# Shaping a nanobody against a VapC toxin

The most distinctive residue at this site is a glycine in a loop near the target's C-terminus. With no side chain, it lets a binder come close to the backbone. The target is a bacterial VapC family toxin from a type II toxin-antitoxin system, and the binder is a nanobody. All structures and binding outcomes here were computed, not measured.

Target: MRVLLDTHTFLWAGLNSPKLSEHARAIFDDPAAQVSVSVVSLWEIAIKLGKGTLNLSEPFEPFVNRVLQELVVDRLPIKMPHLNCLTSLPYHHRDPFDRLLIAQALAEGVPLLSADAELDAYGLQRIW

Starting nanobody: EVQLVESGGGLVQAGGSLRLSCVASGITIKNDQMAWYRQPPGNERDWVATIIKSLTYYADSVKGRFTVSRDNAKNTLYLQMNSLEPEDTATYYCWDTDYKIWGQGTLVTVSS

Predicted starting complex, target first:
């Protein structure tokens, strides 16, 4: 099963947060699961670290590399089909990072692992 | 009264085809983001396909077998389902994301 993480899910998994649902944790433990994090989420994290609205006890690159390795998470680059989907995506949600994550999930045909029920407005598969 | 009404479900043998219809009344669906979901017996609803304007997107499990389309003159959303498998057995629902309304569902049963 292929799954795309949203930014919060990536952070919570990397920080071993209790906010991670039991279902989400089971996906990370499933050897048949193919889990990806978008470079969009990594970009969002970098911006928030630079602004000081997010703080990590590790530097950015070591944190990301550790999470990718420990949880066997692949990076999903931005592809033209993702951007094409974004051009037509309705503005139910204004956060540009979330909008591109939604477009990526739709274009890839994969569920988005996210606690944010407001994403259900976009006609995608959300799991939590 | 705003409604989405699905039809076209039924019993079909594995490998067969069906076309589902979702007729809208009380709204115009021309540019709406719309989706098909399905609920297998005893399970949660799963996303199947989404149409946004003229662009279409599919769950991995149905890519290449299912096609979503829209006929604006008939105010109708379609789901063409080919190469049906027993795992496709479910109640299929139409969803309009702009108006946040569900249809009542149509049952598809795929026998081996």
């Amino acid at each position: 099963m292929r799954v795309l993480l949203d930014t919060h899910t990536f952070l919570w998994a990397g920080l071993n947060s209790p906010k991670l649902s039991e279902h989400a944790r089971a996906i990370f433990d499933d050897p048949a699961a193919q889990v990806s994090v978008s470079v969009v989420s990594l970009w969002e994290i970098a911006i928030k670290l630079g602004k000081g609205t997010l703080n990590l006890s590790e530097p950015f690159e070591p944190f990301v590399n550790r999470v990718l390795q420990e949880l066997v998470v692949d990076r999903l680059p931005i592809k033209m089909p993702h951007l094409n989907c974004l051009t037509s995506l309705p503005y139910h949600h204004r956060d540009p990072f979330d909008r591109l994550l939604i477009a990526q999930a739709l274009a890839e045909g994969v569920p988005l692992l996210s606690a944010d029920a407001e994403l259900d407005a976009y006609g995608l598969q959300r799991i939590w | 009264e705003v409604q989405l009404v699905e039809s076209g479900g039924g019993l079909v043998q594995a490998g067969g085809s069906l076309r589902l219809s979702c007729v809208a009344s009380g709204i115009t669906i021309k540019n709406d983001q719309m989706a098909w979901y399905r609920q297998p017996p005893g399970n949660e609803r799963d996303w199947v396909a989404t149409i946004i304007k003229s662009l279409t997107y599919y769950a991995d499990s149905v890519k290449g077998r299912f096609t979503v389309s829209r006929d604006n003159a008939k105010n109708t959303l379609y789901l063409q389902m080919n190469s049906l498998e027993p795992e496709d057995t479910a109640t299929y629902y139409c969803w309009d994301t702009d108006y946040k309304i569900w249809g009542q569902g149509t049952l598809v049963t795929v026998s081996s």

Numbering is sequential along each chain, rather than by an antibody scheme. In the starting model, binder W47 and T50 hydrogen-bonded to the backbone of that glycine, target G123, and binder Y37 to the backbone of target L124. Binder D60 formed a salt bridge with target R2. Every mutation below is in the binder.

## Round 1: Y58F and T97I

Y58 in CDR2 grazed target G109, and T97 in CDR3 packed against target A121. With both mutations in place, predicted binding was stronger than for the starting design, and both were kept. I97 packed on target G123, while F58 brushed target L106 and G109. Extra nonpolar contact may have helped, but neither mutation can take sole credit.

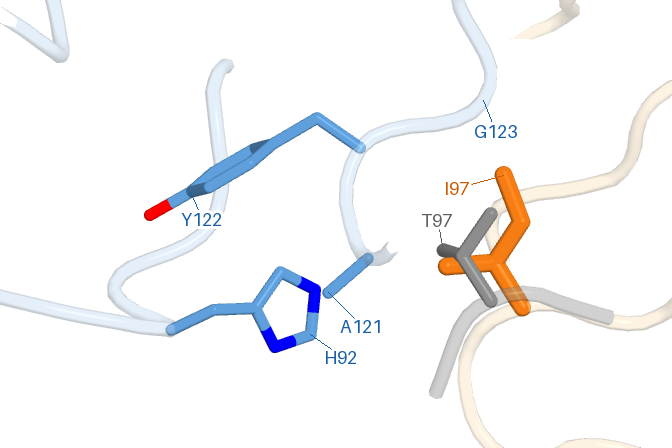
T97I near target H92, A121, Y122 and G123, with the old side chain gray, the new one orange and target residues blue. Each close-up shows one of several predicted models, with close polar atoms joined by dashes; the discussion ignores those that don't recur across predictions.

## Round 2: Y57I and I97V

Y57 in CDR2 lay against target C85, L106 and A107, and I97 against target G123. The pair yielded a binder predicted to grip far less firmly than the best design so far. No reliable pose emerged. Both side chains shrank, so lost packing is a plausible cause.

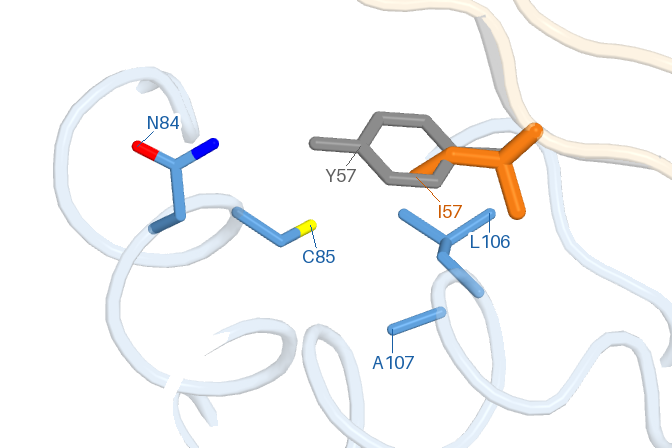
Y57I, overlaid on the earlier pose, near target C85, L106 and A107.

## Round 3: Q33M

Q33 in CDR1 touched target P90 and hydrogen-bonded to target H92. Predicted binding improved, and Q33M was carried forward. M33 packed against target L89, P90 and Y122, and binder I97 also reached Y122. A flexible, nonpolar side chain probably suited this hydrophobic patch better than an amide.

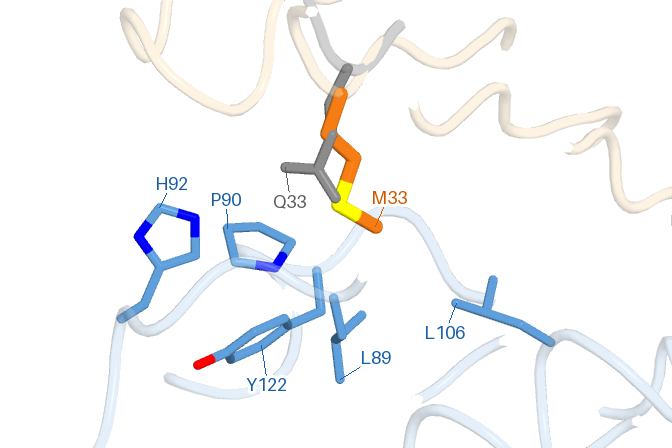
Q33M near target L89, P90, H92 and Y122.

## Round 4: I52F and Y57S

I52 in CDR2 rested on target S88, and Y57 covered target C85, L106 and A107. The result was a far worse predicted binder, with no dependable pose. Phenylalanine may have crowded S88, or serine may have left the tyrosine's patch uncovered.

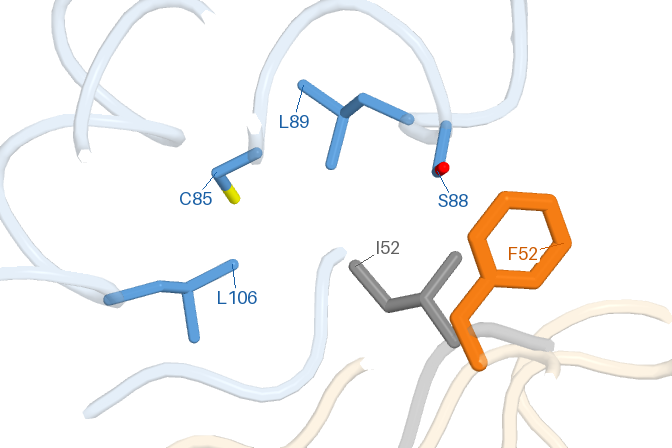
I52F, overlaid on the earlier pose, near target C85, S88 and L89.

## Round 5: K53F and Y57R

K53 in CDR2 grazed target S88, while Y57 sat on its patch around target L106. This change was predicted to reduce affinity greatly, and the binder could not be placed with confidence. Arginine would bring charge to a largely nonpolar surface, although K53F may also have contributed.

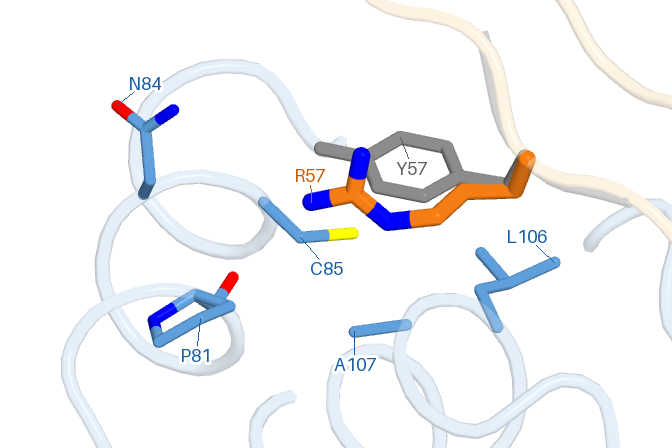
Y57R, overlaid on the earlier pose, near target C85, L106 and A107.

## Round 6: M33T and L55G

M33 contacted target L89, P90 and Y122, and L55 in CDR2 touched target N84. As far as predicted binding went, the pair was highly detrimental and gave no trustworthy pose. Threonine probably lacked methionine's reach, and glycine may have loosened CDR2.

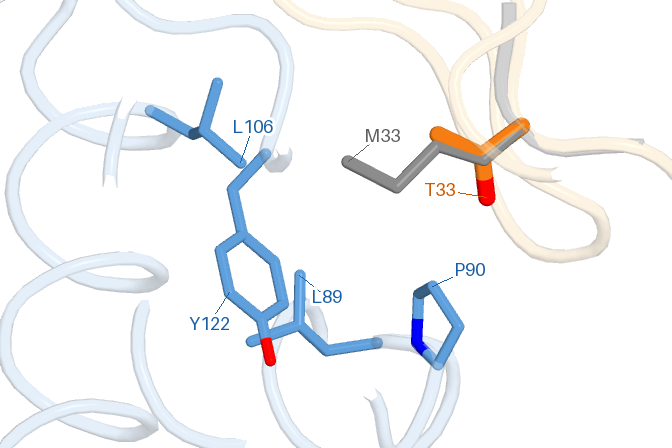
M33T, overlaid on the earlier pose, near target L89, P90 and Y122.

## Round 7: F58S

F58 only skimmed target G109. With serine in place, predicted binding was about the same, and F58 stayed. S58 made the same faint contact, suggesting that the ring contributed little.

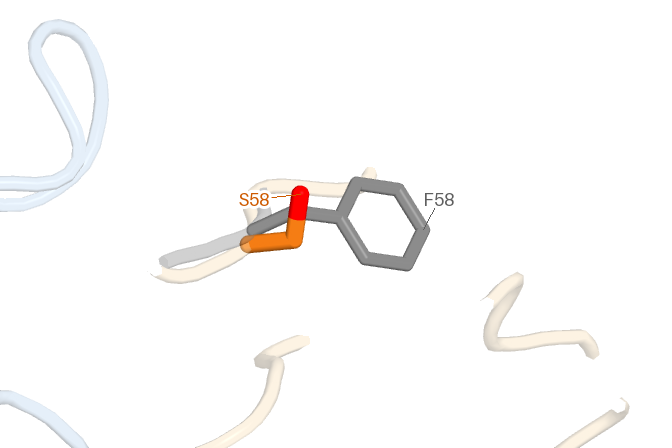
F58S, with no target residue close enough to draw.

## Round 8: Y57I and I97L

Y57 packed on target C85, L106 and A107, and I97 on target Y122 and G123. These mutations yielded a binder expected to hold far less firmly, with no reliable pose. Y57I had now fared badly alongside two conservative changes at 97, which cast suspicion on losing the tyrosine.

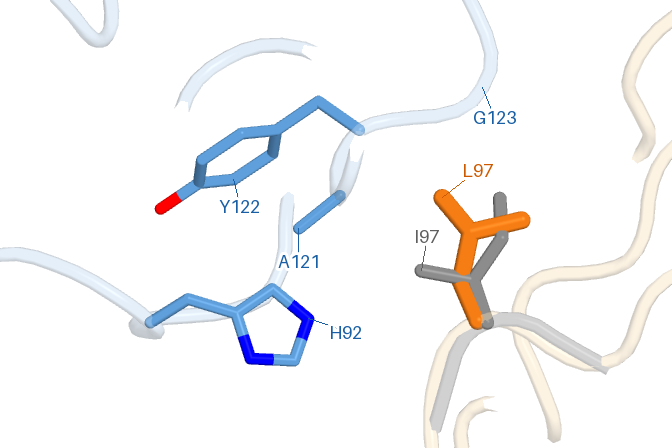
I97L, overlaid on the earlier pose, near target A121, Y122 and G123.

## Round 9: I52F and I97R

I52 touched target S88, and I97 touched target Y122 and G123. Predicted binding weakened sharply, leaving the pose uncertain. Both replacements were larger, so crowding at either position could explain it.

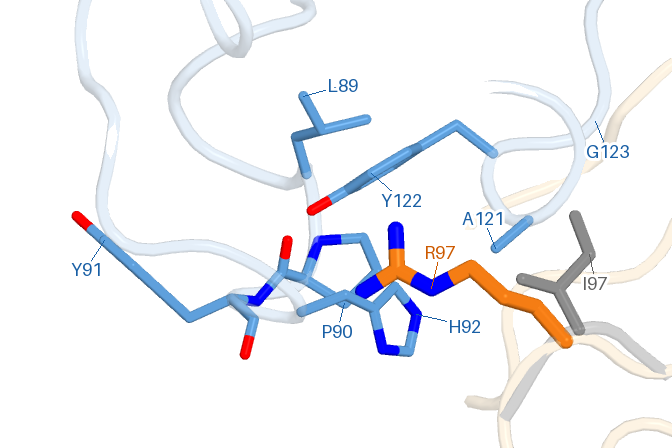
I97R, overlaid on the earlier pose, near target H92, Y122 and G123.

## Round 10: I52A and F58Y

I52 packed against target S88, while F58 brushed target G109. The pair made a worse predicted binder. A52 scarcely reached S88, Y58 still grazed G109, and binder M33 lost contact with target Y122. Since position 58 had tolerated serine, trimming I52 seems the likelier cause.

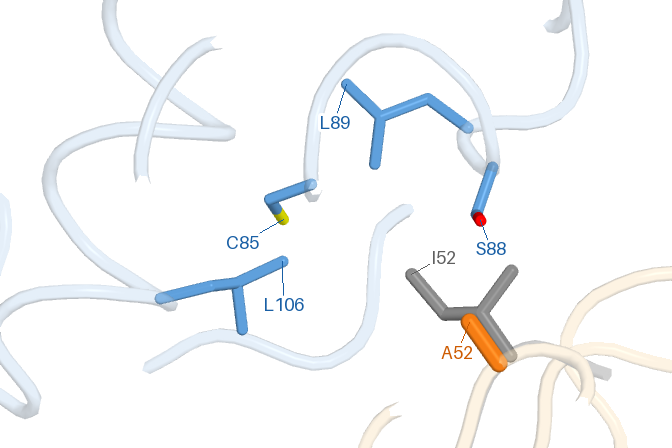
I52A near target C85, S88 and L89.

## Round 11: I52F and Y57F

I52 sat on target S88, and Y57 on target C85, L106 and A107. The variant was predicted to lower affinity greatly and had no convincing pose. Y57F kept the ring and removed only the hydroxyl, so the bulk of I52F is suspect, though a role for that hydroxyl remains possible.

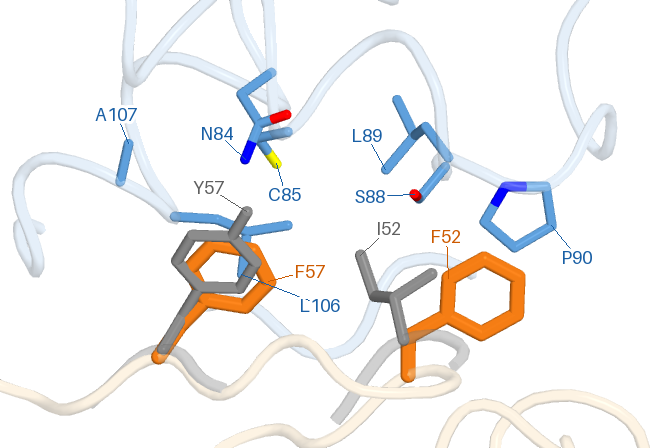
Y57F and I52F near target C85, S88, L106 and A107.

## Round 12: A35L

A35 in CDR1 made only slight contact with target G123. For predicted binding, leucine was strongly detrimental. L35 packed on G123, but binder Y37 and W47 lost their hydrogen bonds to the backbone of target L124 and G123, and binder T50 lost contact with target L106. The larger side chain probably wedged the surfaces apart, gaining one contact at the expense of better ones.

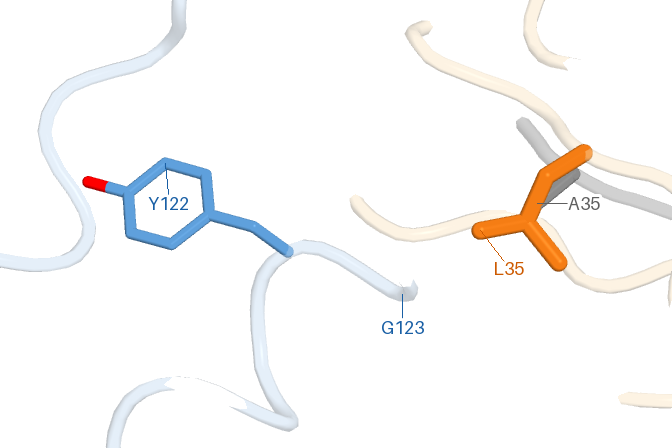
A35L near target Y122 and G123.

## Round 13: L55Q

L55 leaned on target N84. With glutamine in place, computed binding was essentially unchanged, and L55 was retained. Q55 hydrogen-bonded to N84, while binder I97 lost contact with target Y122. Packing and hydrogen bonding appeared roughly interchangeable beside this polar residue.

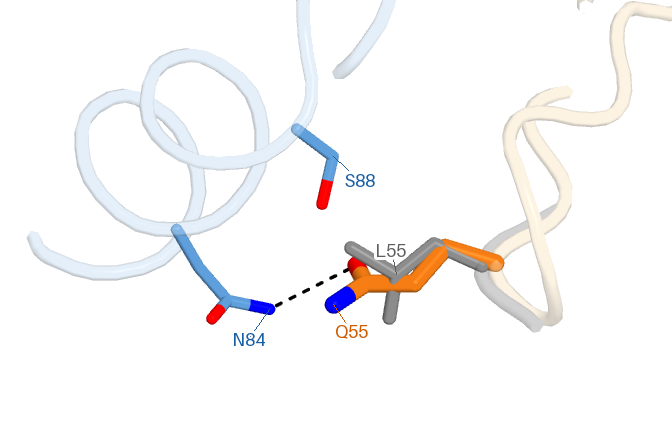
L55Q near target N84 and S88.

## Round 14: K53Y and W95Y

K53 lightly touched target S88, and W95 in CDR3 packed on target D120 and A121. The pair yielded a much looser predicted grip and no dependable pose. Tyrosine may have covered too little of the tryptophan's surface, or a ring at 53 may have fitted poorly.

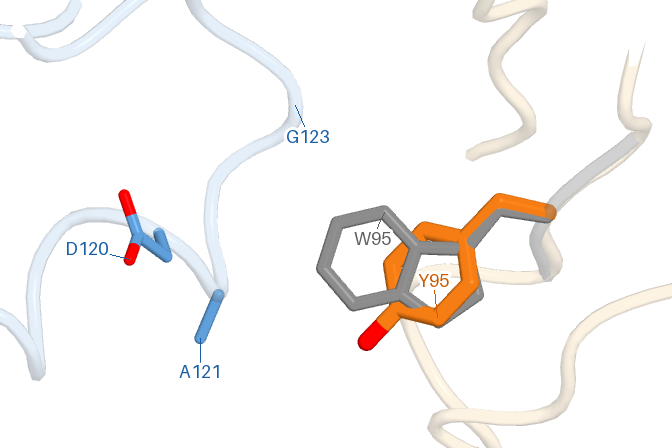
W95Y, overlaid on the earlier pose, near target D120, A121 and G123.

## Round 15: I52A and L55N

I52 and L55 contacted target S88 and N84, respectively. Predicted binding fell steeply, and no pose could be trusted. Shortening both side chains may have removed too much support along this target helix.

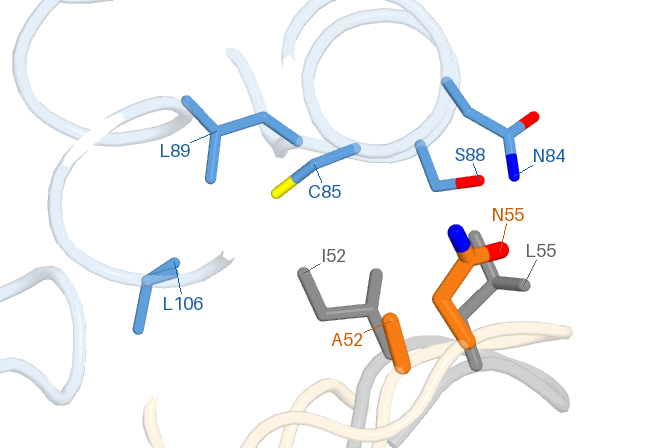
L55N and I52A, overlaid on the earlier pose, near target N84 and S88.

## Round 16: D32N and I97S

D32 in CDR1 had no consistent target contact, and I97 packed on target Y122 and G123. The result was a better predicted binder, and both mutations were carried forward. S97 hydrogen-bonded to target H92 and the backbone of target A121, while N32 still made no lasting contact. A small hydroxyl side chain seemed to suit these polar partners, although removing the charge at 32 may also have helped.

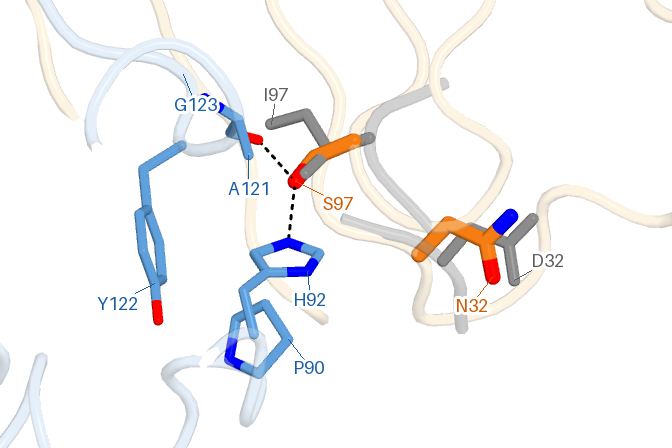
I97S and D32N, with target H92, A121, Y122 and G123.

## Round 17: Y99R

Y99 in CDR3 did not consistently touch the target. The mutation was predicted to be neutral for affinity and was not kept. R99 also stayed clear, which probably explains why the added charge mattered little.

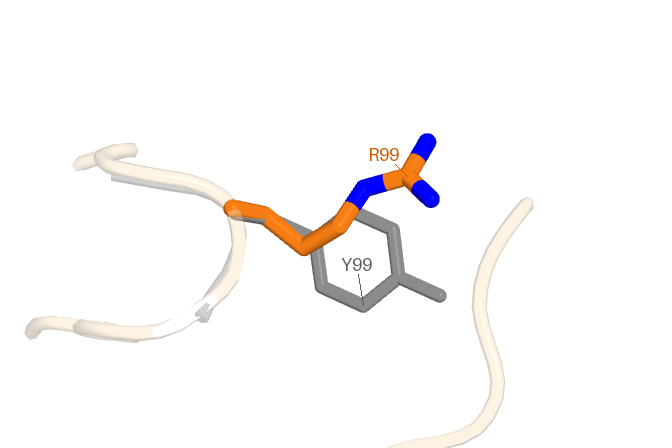
Y99R, with no target residue close enough to draw.

## Round 18: M33Q

M33 now packed on target L89, P90, Y122 and G123. As far as predicted binding went, restoring glutamine was very detrimental. Q33 still touched P90 and Y122 and hydrogen-bonded to the Y122 backbone, but lost L89 and G123. Binder Y37 and W95 also lost packing on target L124 and A121, respectively. As in round 3, nonpolar coverage appeared to be worth more here than a hydrogen bond.

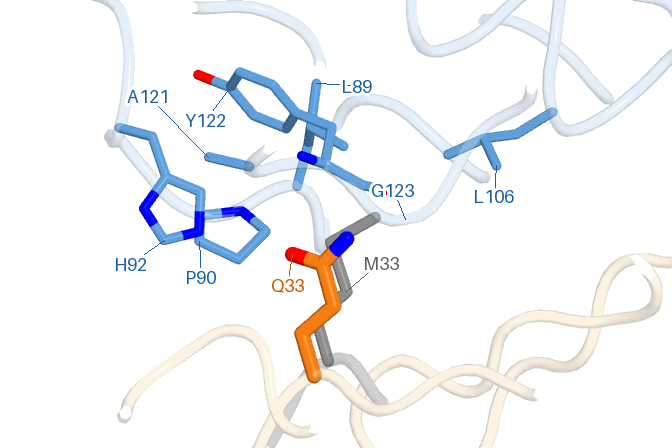
M33Q near target L89, P90, Y122 and G123.

## Round 19: Y57T and S97F

Y57 covered target C85, L106 and A107, and S97 hydrogen-bonded to target H92 and A121. With both mutations in place, predicted binding was far weaker, and no reliable pose emerged. Threonine lacked the tyrosine's broad face and phenylalanine lacked the serine's hydroxyl, so either could have been responsible.

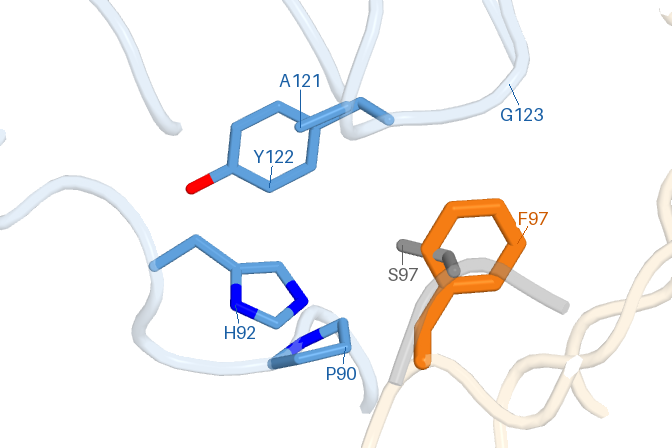
S97F, overlaid on the earlier pose, near target H92, A121 and Y122.

## What this target wants from a binder

The best design overall came from round 16 and carried D32N, Q33M, Y58F and T97S relative to the start. It was predicted to bind far better than the starting nanobody, though its modelled interface was only moderately certain.

Final nanobody: EVQLVESGGGLVQAGGSLRLSCVASGITIKNNMMAWYRQPPGNERDWVATIIKSLTYFADSVKGRFTVSRDNAKNTLYLQMNSLEPEDTATYYCWDSDYKIWGQGTLVTVSS

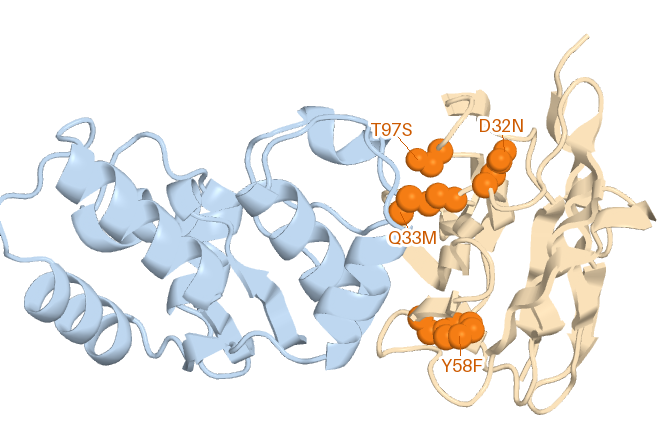
The final complex, with the target pale blue, the binder pale orange and side chains that differ from the start as orange spheres.

The predictions favor a close approach to target G123 and L124, where binder Y37, W47 and T50 bond to the backbone and a small A35 leaves them room. Binder D60 pairs with target R2, and W95 rests on target A121. Of these positions, only 35 was changed alone.

The clearest preference is for nonpolar methionine at binder 33, against target L89, P90 and Y122. The predictions also favor isoleucine at 52 against target S88, tyrosine at 57 over target C85, L106 and A107, and serine at 97 beside target H92 and A121, although these three were changed only in pairs.

Binder positions 55, 58 and 99 each tolerated a single substitution. The predictions argue against bulk at 35 and glutamine at 33 and, less conclusively, against rings at 52 or 53, trimming I52 or replacing Y57.